The target, a DUF4279 domain-containing protein from Bacillales: MEKPTTNIRSYFCVFGDNFPLDEFTQKIAITPTETRTKGALYTIGKTQHESYTSSWTYEIDDQRTSDPTLQINELIDIFTNKVNIINHFKKKYKLQCKIAVILVFPETSGLFINQKLIKFAYDTDSEYDIDIYRDEI

The starting binder, a 118-residue nanobody: EVQLVESGGGLVQPGGSLRLSCTASGMTHGFLGMGWYRQAPGNQRELAATILSNGGTNYADSVKGRFTISRDKNTVYLQMNSLKPEDTAVYYCHLLYRYPMIGPVDYWGQGTQVTVSS

Modelled complex:
């Protein structure tokens, strides 16, 4: 049996109630992995889920790694040259941003948030939303 | 939409073996874990075994050394050896999947009966 490592997924999400998703996609020139429209119904499991807000998400697929910060760096690199576009839309449409990190850790693990990740989050008023899973689900 | 298809339950004598399988259709990545919970009549559903997306495994104390969980992509297997009457239960496949903006969502199979009786 393989020894457990770290598994990571991460995504950047821009969201808000009055969000012109297609215009944002065109201006930022990045194809999102998922968009959701406020008020639209989505089947999640056996339930219908009405989207609370509109959202634009770019997710990097899950990956087993000894250094999960590398995936977060890759994610941020996609958006580093887009900060002005992001902030323009955030101000115009009152949007919010987050950087989400989903981690499944072995018994001993850590996550290093470097200055590049801090700067991007500061420059876009993004928050880190980190889910950590261990042992049981 | 994610669906779980279970197989492998049945009737077996004490000391016997069974192998359960569960295939998750509708996705191949992004799950946090898959596994098996079991419920005997009159009891709460309890963990039997789980395998996480990072390869980590966890077993209830009552099955350690007898049950082995494994995964091949979107299919999880539970090899149950040295079965005892107290292993009699409905075994439910479980999958935890994490959706952006929504969070983790549990998926459950319909259950497969395992009966250990002479």
């Amino acid at each position: 049996m393989e020894k457990p490592t770290t598994n990571i997924r991460s995504y950047f999400c821009v969201f808000g109630d009055n969000f012109p998703l297609d215009e944002f996609t065109q201006k930022i020139a990045i194809t999102p992995t998922e968009t959701r429209t406020k008020g639209a119904l989505y089947t999640i499991g056996k339930t219908q889920h009405e989207s609370y807000t509109s959202s634009w998400t770019y997710e990097i697929d899950d990956q087993r790694t000894s250094d999960p910060t590398l995936q977060i760096n890759e994610l941020i690199d996609i958006f580093t040259n887009k900060v002005n576009i992001i902030n323009h839309f955030k101000k115009k449409y009152k949007l919010q941003c987050k950087i989400a990190v989903i981690l499944v850790f072995p018994e001993t693990s850590g996550l290093f948030i470097n200055q590049k990740l801090i700067k991007f989050a500061y420059d876009t008023d993004s928050e880190y939303d980190i889910d950590i899973y261990r042992d049981e689900i | 939409e994610v669906q779980l298809v279970e197989s492998g339950g049945g009737l077996v004598q004490p000391g016997g073996s069974l192998r359960l399988s569960c295939t998750a259709s509708g996705m191949t990545h992004g799950f946090l874990g898959m596994g098996w919970y079991r419920q005997a009549p009159g009891n709460q559903r309890e963990l039997a075994a789980t395998i996480l997306s990072n390869g980590g495994t966890n077993y209830a104390d009552s099955v350690k050394g007898r049950f082995t969980i494994s995964r091949d992509k979107n299919t999880v297997y539970l090899q149950m050896n040295s079965l005892k009457p107290e292993d009699t239960a409905v075994y439910y496949c479980h999958l935890l999947y994490r959706y952006p903006m929504i969070g983790p969502v549990d998926y459950w199979g319909q259950g497969t009966q395992v009966t250990v009786s002479s």

The site spans several target strands and their neighbouring loops. The binder's CDR1 sits by target Arg9 and Asp62, CDR2 covers target Asn7, Val104 and Ile137, and CDR3 reaches across target Tyr11 to Ile44. Residues are numbered sequentially along each chain, not by an antibody scheme.

All structures and binding outcomes here are computed, not measured. Each mutant is built on the best design so far, the template, and compared with it.

The first mutant pairs p.Gly30Arg in CDR1 with p.Asn54Gly in CDR2. Gly30 makes backbone hydrogen bonds to target Arg9 and Asp62, while Asn54 bonds to target Thr5 and Arg64 and rests against Val104. Once both substitutions are in the sequence, predicted affinity is lower. No reliable binding pose emerges, so neither can be singled out.

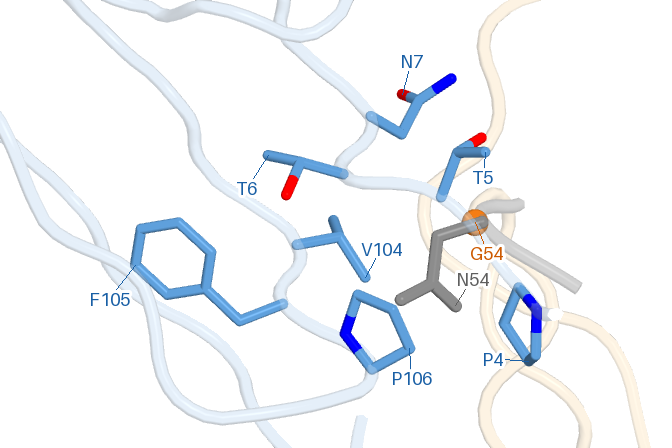
The p.Asn54Gly site near target Thr5 and Val104, with the old side chain gray, the new one orange and target residues blue. The close-ups each come from a single predicted structure, whose polar contacts are dashed; the text counts only contacts that most of the models share.

In CDR2, p.Gly55Ile replaces a glycine that only grazes target Pro4 and Arg64. With it, the modelled binder appears to bind less tightly. Its placement is uncertain, but a branched side chain may restrict a loop that relies on glycine's flexibility.

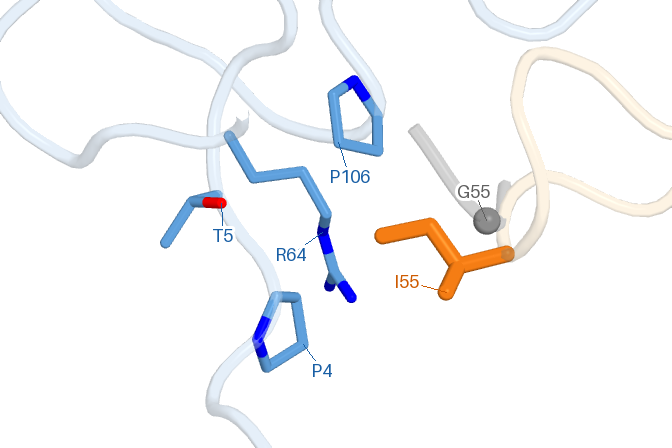
The p.Gly55Ile site beside target Pro4, Arg64 and Pro106.

Nearby, p.Ser53Pro removes a serine that lies against target Asn7 and hydrogen bonds to it. This is predicted to render the binder far less potent at binding. There are no dependable new contacts to inspect, though proline's rigid backbone could distort CDR2.

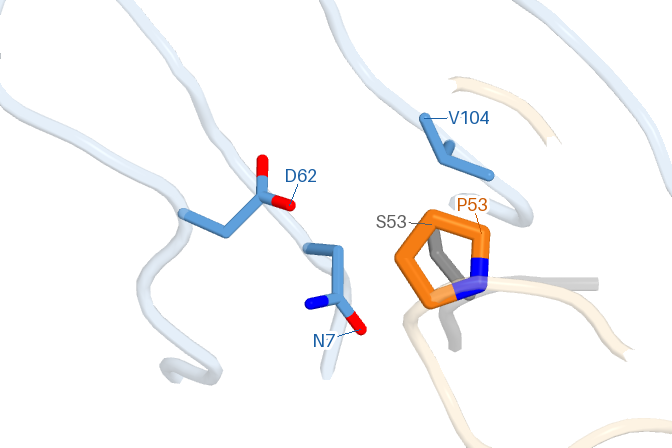
The p.Ser53Pro site with target Asn7, Asp62 and Val104.

The next mutant touches all three loops with p.Gly33Asn, p.Asn54Ile and p.Pro100Leu. Gly33 brushes target Ile137, Asn54 bonds to target Thr5 and Arg64, and Pro100 rests on target Tyr11. Binding is expected to decrease sharply relative to the template. The mutant cannot be placed with confidence, leaving the cause unresolved.

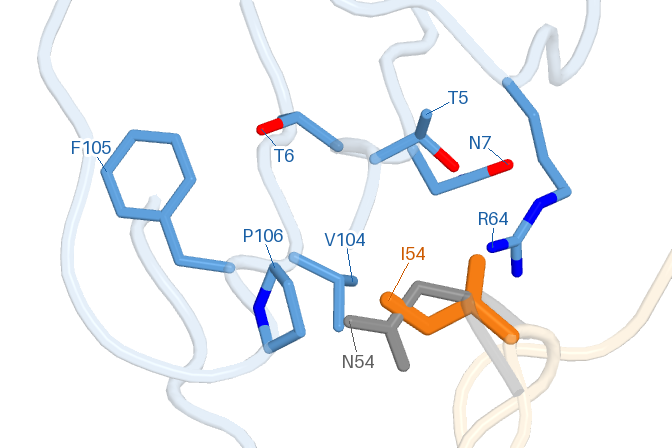
The p.Asn54Ile site among target Thr5, Arg64 and Val104.

Another trio combines p.Thr50Ser and p.Asn58Gly in CDR2 with p.Tyr107Trp in CDR3. Thr50 skims target Ile137, Asn58 skims target Asp135 and Glu136, and Tyr107 sits on target Gly45, hydrogen bonding to its backbone. Once these are in place, computed affinity is much lower. The pose is too uncertain for contacts to explain why.

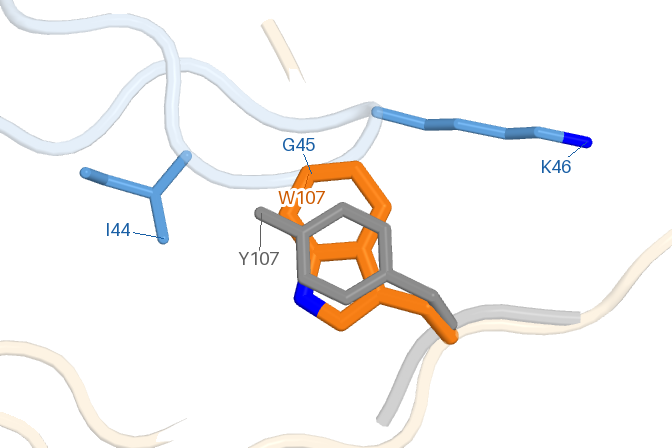
The p.Tyr107Trp site by target Ile44, Gly45 and Lys46, with the mutant laid onto the template's pose.

Now p.Gly55Ile returns alongside p.Leu96Trp. Gly55 lies at the fringe of target Pro4 and Arg64, while Leu96 in CDR3 leans on target Ile137. With this pair, the binder appears to bind far less tightly in the prediction, and no trustworthy pose is found. The drop exceeds that of p.Gly55Ile alone, suggesting that the bulky tryptophan adds a cost.

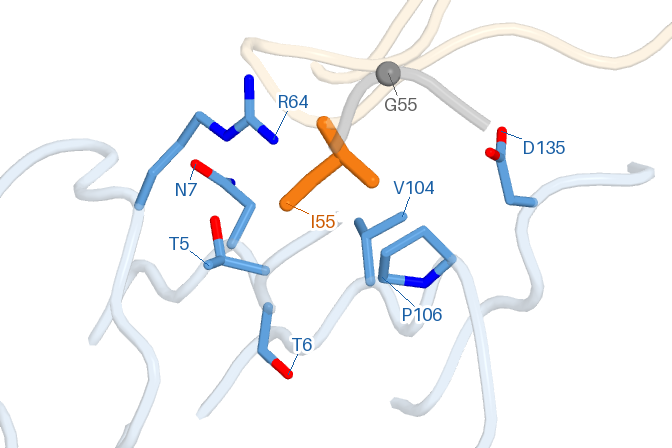
The p.Gly55Ile site in the double mutant, near target Thr5, Arg64 and Pro106.

The substitutions p.His29Arg and p.Arg98Tyr shift a positive charge from CDR3 to CDR1. His29 hardly reaches target Asp61 and Asp62. Arg98 forms a salt bridge with target Asp131, contacts target Ile102 and makes a backbone hydrogen bond to target Arg9. Together they are predicted to render the binder far more potent at binding, and this mutant becomes the template.

Arg29 forms salt bridges with target Glu34 and Glu59, while Tyr98 stays against target Ile102 and hydrogen bonds to Asp131. Elsewhere, binder Leu96 gains contact with target Tyr133, though backbone bonds to target Asp62 and Arg64 disappear. Arginine plausibly suits the acidic patch, and tyrosine a partly hydrophobic surface, but their contributions cannot be separated.

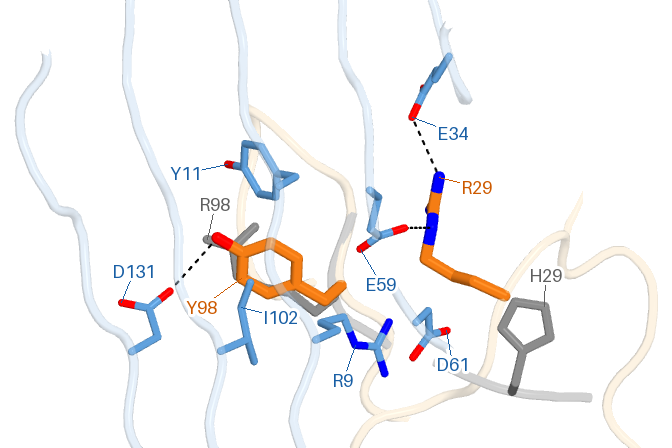
The p.His29Arg and p.Arg98Tyr sites with target Glu34, Glu59, Ile102 and Asp131.

Back in CDR2, p.Ser53Met replaces the serine that hydrogen bonds to target Asn7. Binding is expected to increase relative to the template, and the substitution is carried forward. Met53 lies against target Asn7 and Val104, and binder Leu52 picks up contact with target Asp135. Packing by a longer, flexible side chain seems to be worth more here than serine's hydrogen bond.

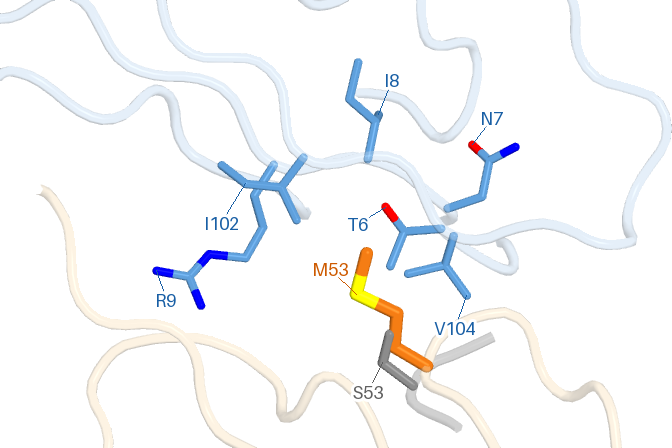
The p.Ser53Met site beside target Asn7 and Val104.

Next come p.Gly30Tyr and p.Tyr99Val. In this template Gly30 only brushes target Arg9 and Asp62, and Tyr99 in CDR3 rests on target Ile44. Once both are in the sequence, predicted affinity is lower. Tyr30 settles against target Arg9 and Glu59, and Val99 still reaches target Ile44, but binder Arg29 loses its packing against Glu59. The new ring may compete with its neighbour, although the smaller valine could also matter.

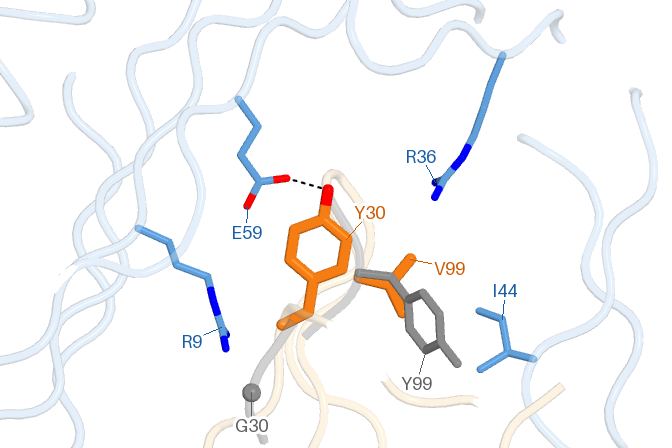
The p.Gly30Tyr and p.Tyr99Val sites with target Arg9, Ile44 and Glu59, the old binder laid onto the new pose.

Another mutant joins p.Leu32Tyr to p.Tyr107Ile. Leu32 in CDR1 touches target Tyr133, and Tyr107 bonds to the backbone of target Gly45. With these changes, the modelled binder appears to bind much less tightly. It has no dependable pose, so crowding at position 32 and the missing hydroxyl at 107 remain guesses.

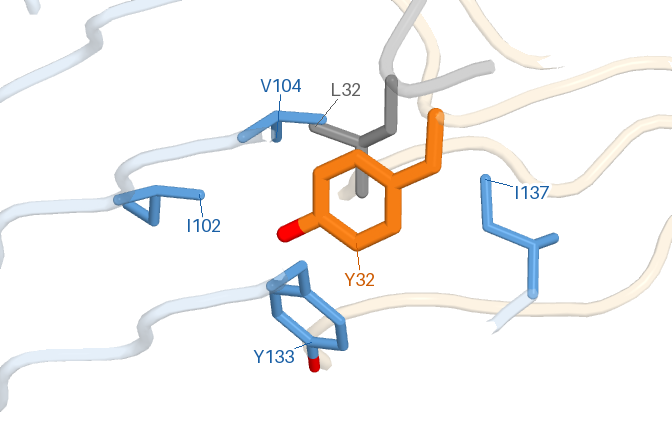
The p.Leu32Tyr site among target Ile102, Val104 and Tyr133.

On its own, p.Leu52Tyr enlarges a CDR2 leucine nestled among target Val104, Arg134, Asp135 and Ile137. It is predicted to render the binder far less potent at binding. Tyr52 hydrogen bonds to the backbone of target Asp135 but gives up the leucine's packing, and binder Asn54 loses its packing against target Val104. The ring probably fits this spot poorly, and the new bond does not seem to compensate.

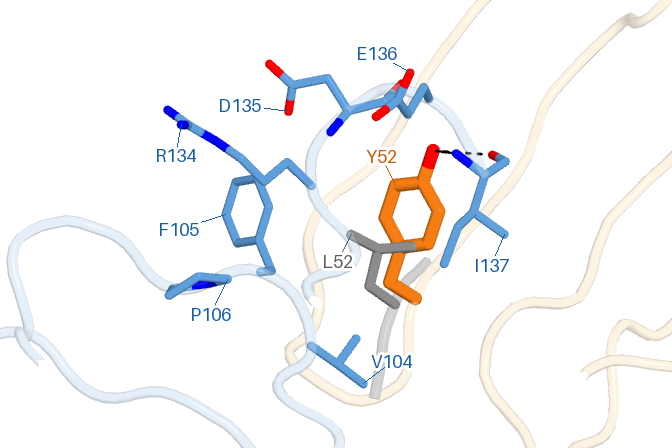
The p.Leu52Tyr site with target Val104, Arg134, Asp135 and Ile137.

Three CDR2 substitutions arrive together: p.Asn54Ser, p.Gly56Ser and p.Asn58Lys. Asn54 now contacts target Val104 and bonds to its backbone, Gly56 has no consistent partner, and Asn58 grazes target Asp135 and Glu136. Binding is expected to increase, and the mutant becomes the template.

Ser54 fits against target Val104 and Pro106 and makes a backbone hydrogen bond to Arg64, while binder Arg29 gains a bond to the backbone of target Ile60. Ser56 and Lys58 make only glancing contact. A neater fit at 54 could help, as could lysine's charge near acidic residues, but neither is tested alone.

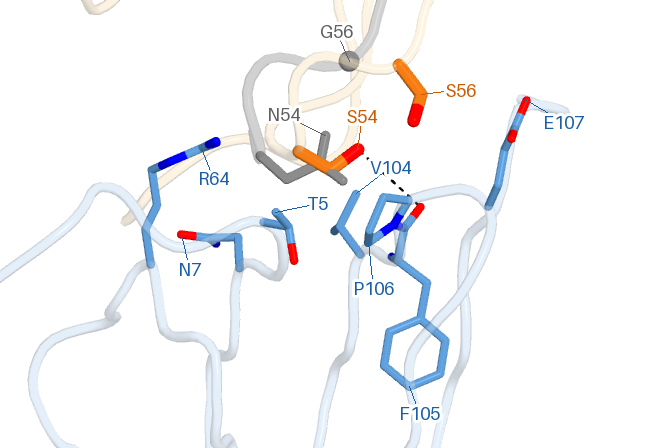
The p.Asn54Ser and p.Gly56Ser sites near target Arg64, Val104, Phe105 and Pro106.

In CDR1, p.Arg29Gly is paired with p.Gly30Phe. Arg29 lies along target Arg9, Glu59, Asp61 and Asp62, with a salt bridge to Glu59 and bonds to the backbone of Glu59 and Ile60. Gly30 makes a backbone bond to target Asp62. Once both are replaced, computed affinity is much lower. Gly29 scarcely reaches target Arg9, while Phe30 contacts target Arg9 and Ile102. The added ring probably cannot make up for the lost polar network.

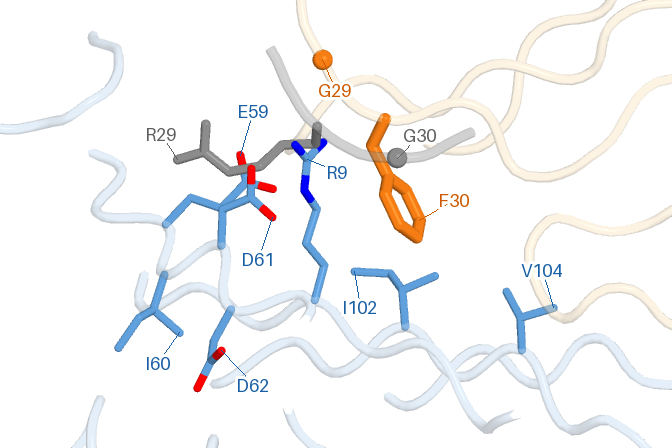
The p.Arg29Gly and p.Gly30Phe sites with target Arg9, Glu59, Asp62 and Ile102.

In CDR3, p.Tyr98Ile replaces a ring that touches target Arg9, Tyr11 and Ile102 and hydrogen bonds to Tyr11. With it, the modelled binder appears to bind far less tightly. Ile98 keeps the backbone bond to target Arg9 and the contact with target Ile102, but loses the rest. Hydrophobicity alone seems insufficient here without tyrosine's reach and polar tip.

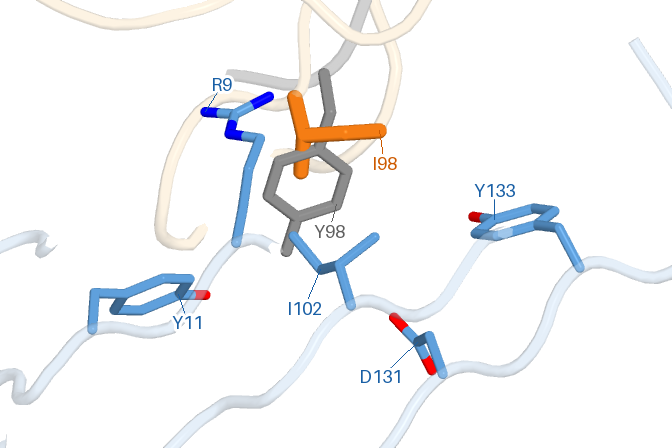
The p.Tyr98Ile site beside target Arg9, Tyr11 and Ile102.

The next combination is p.Arg29Ile, p.Leu52Tyr and p.Ser54Gly. Arg29 pairs with target Glu59, Leu52 sits among target Val104, Arg134, Asp135 and Ile137, and Ser54 meets target Arg64, Val104 and Pro106. These changes are predicted to render the binder much less potent at binding. Ile29 retains some packing but no salt bridge, Tyr52 bonds to target Asp135, and Gly54 makes a backbone bond to target Asn7. Since p.Leu52Tyr was costly alone, it likely shares the blame.

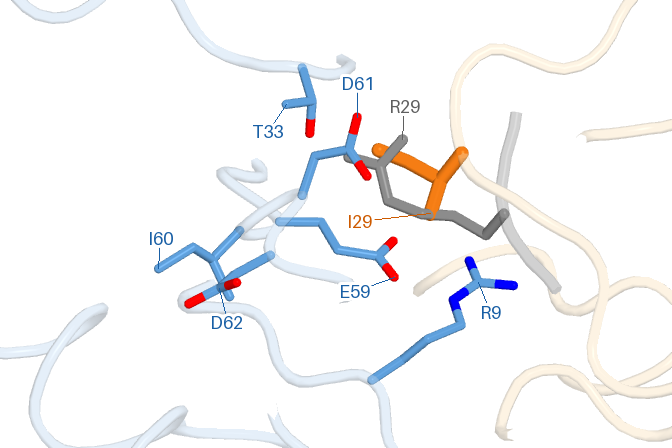
The p.Arg29Ile site near target Arg9, Glu59 and Asp61.

Another mutant carries p.Arg29Asn, p.Gly30Tyr and p.Pro100Leu. Arg29 and Gly30 hold target Glu59 and Asp62, while Pro100 rests on target Tyr11 and Thr57 and makes a backbone bond to Arg36. Binding is expected to decrease steeply relative to the template. Tyr30 hydrogen bonds to target Glu59 and Leu100 extends to target Thr33 and Glu34, but Asn29 finds no lasting partner. The lost salt bridge is again a plausible contributor.

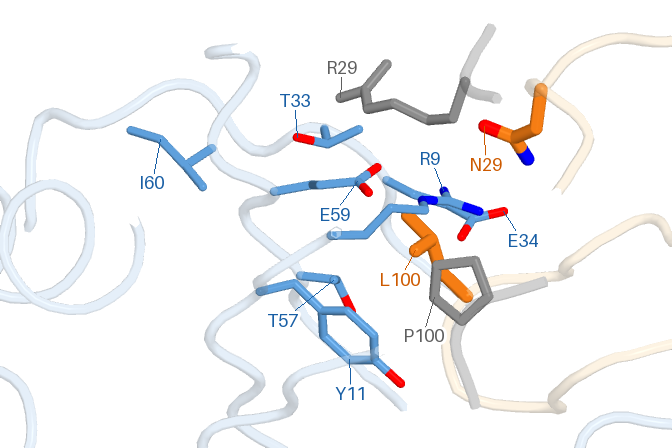
The p.Pro100Leu and p.Arg29Asn sites with target Tyr11, Glu34, Thr57 and Glu59.

The best design overall carries p.His29Arg, p.Ser53Met, p.Asn54Ser, p.Gly56Ser, p.Asn58Lys and p.Arg98Tyr. It is predicted to bind far better than the starting nanobody, with a confidently modelled interface.

Its sequence: EVQLVESGGGLVQPGGSLRLSCTASGMTRGFLGMGWYRQAPGNQRELAATILMSGSTKYADSVKGRFTISRDKNTVYLQMNSLKPEDTAVYYCHLLYYYPMIGPVDYWGQGTQVTVSS

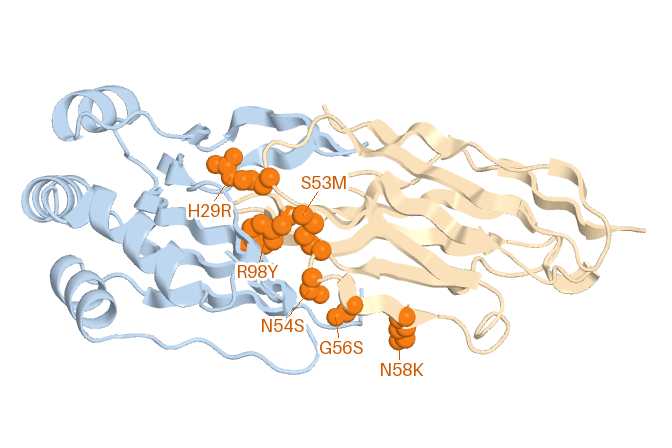
The whole final complex, with the target pale blue, the binder pale orange and side chains that differ from the start as orange spheres.

For this target, the predictions favor a long, positive side chain at binder position 29, facing the acidic patch around target Glu59, though that position only ever changes alongside others. At 98 they favor an aromatic ring with a hydrogen-bonding tip, set against target Arg9, Tyr11 and Ile102. Around target Asn7 and Val104, single substitutions support leucine at 52 and flexible methionine at 53. The serines at 54 and 56 and lysine at 58 are supported only as a group.

The rest of the modelled interface is largely hydrophobic and inherited from the start. Binder Leu32 and Leu96 meet target Tyr133 and Ile137, binder Pro100 and Met101 cover target Tyr11, Cys13 and Phe15, and binder Tyr99, Ile102 and Val105 surround target Ile44.

The predictions disfavor tyrosine at binder position 52, proline at 53, and isoleucine at 55 or 98. Every mutant that replaces binder Gly30, Pro100 or Tyr107 also fares worse, always in combination, so keeping them is the cautious choice. Above all, they discourage giving up a well-fitted side chain just to gain a new contact.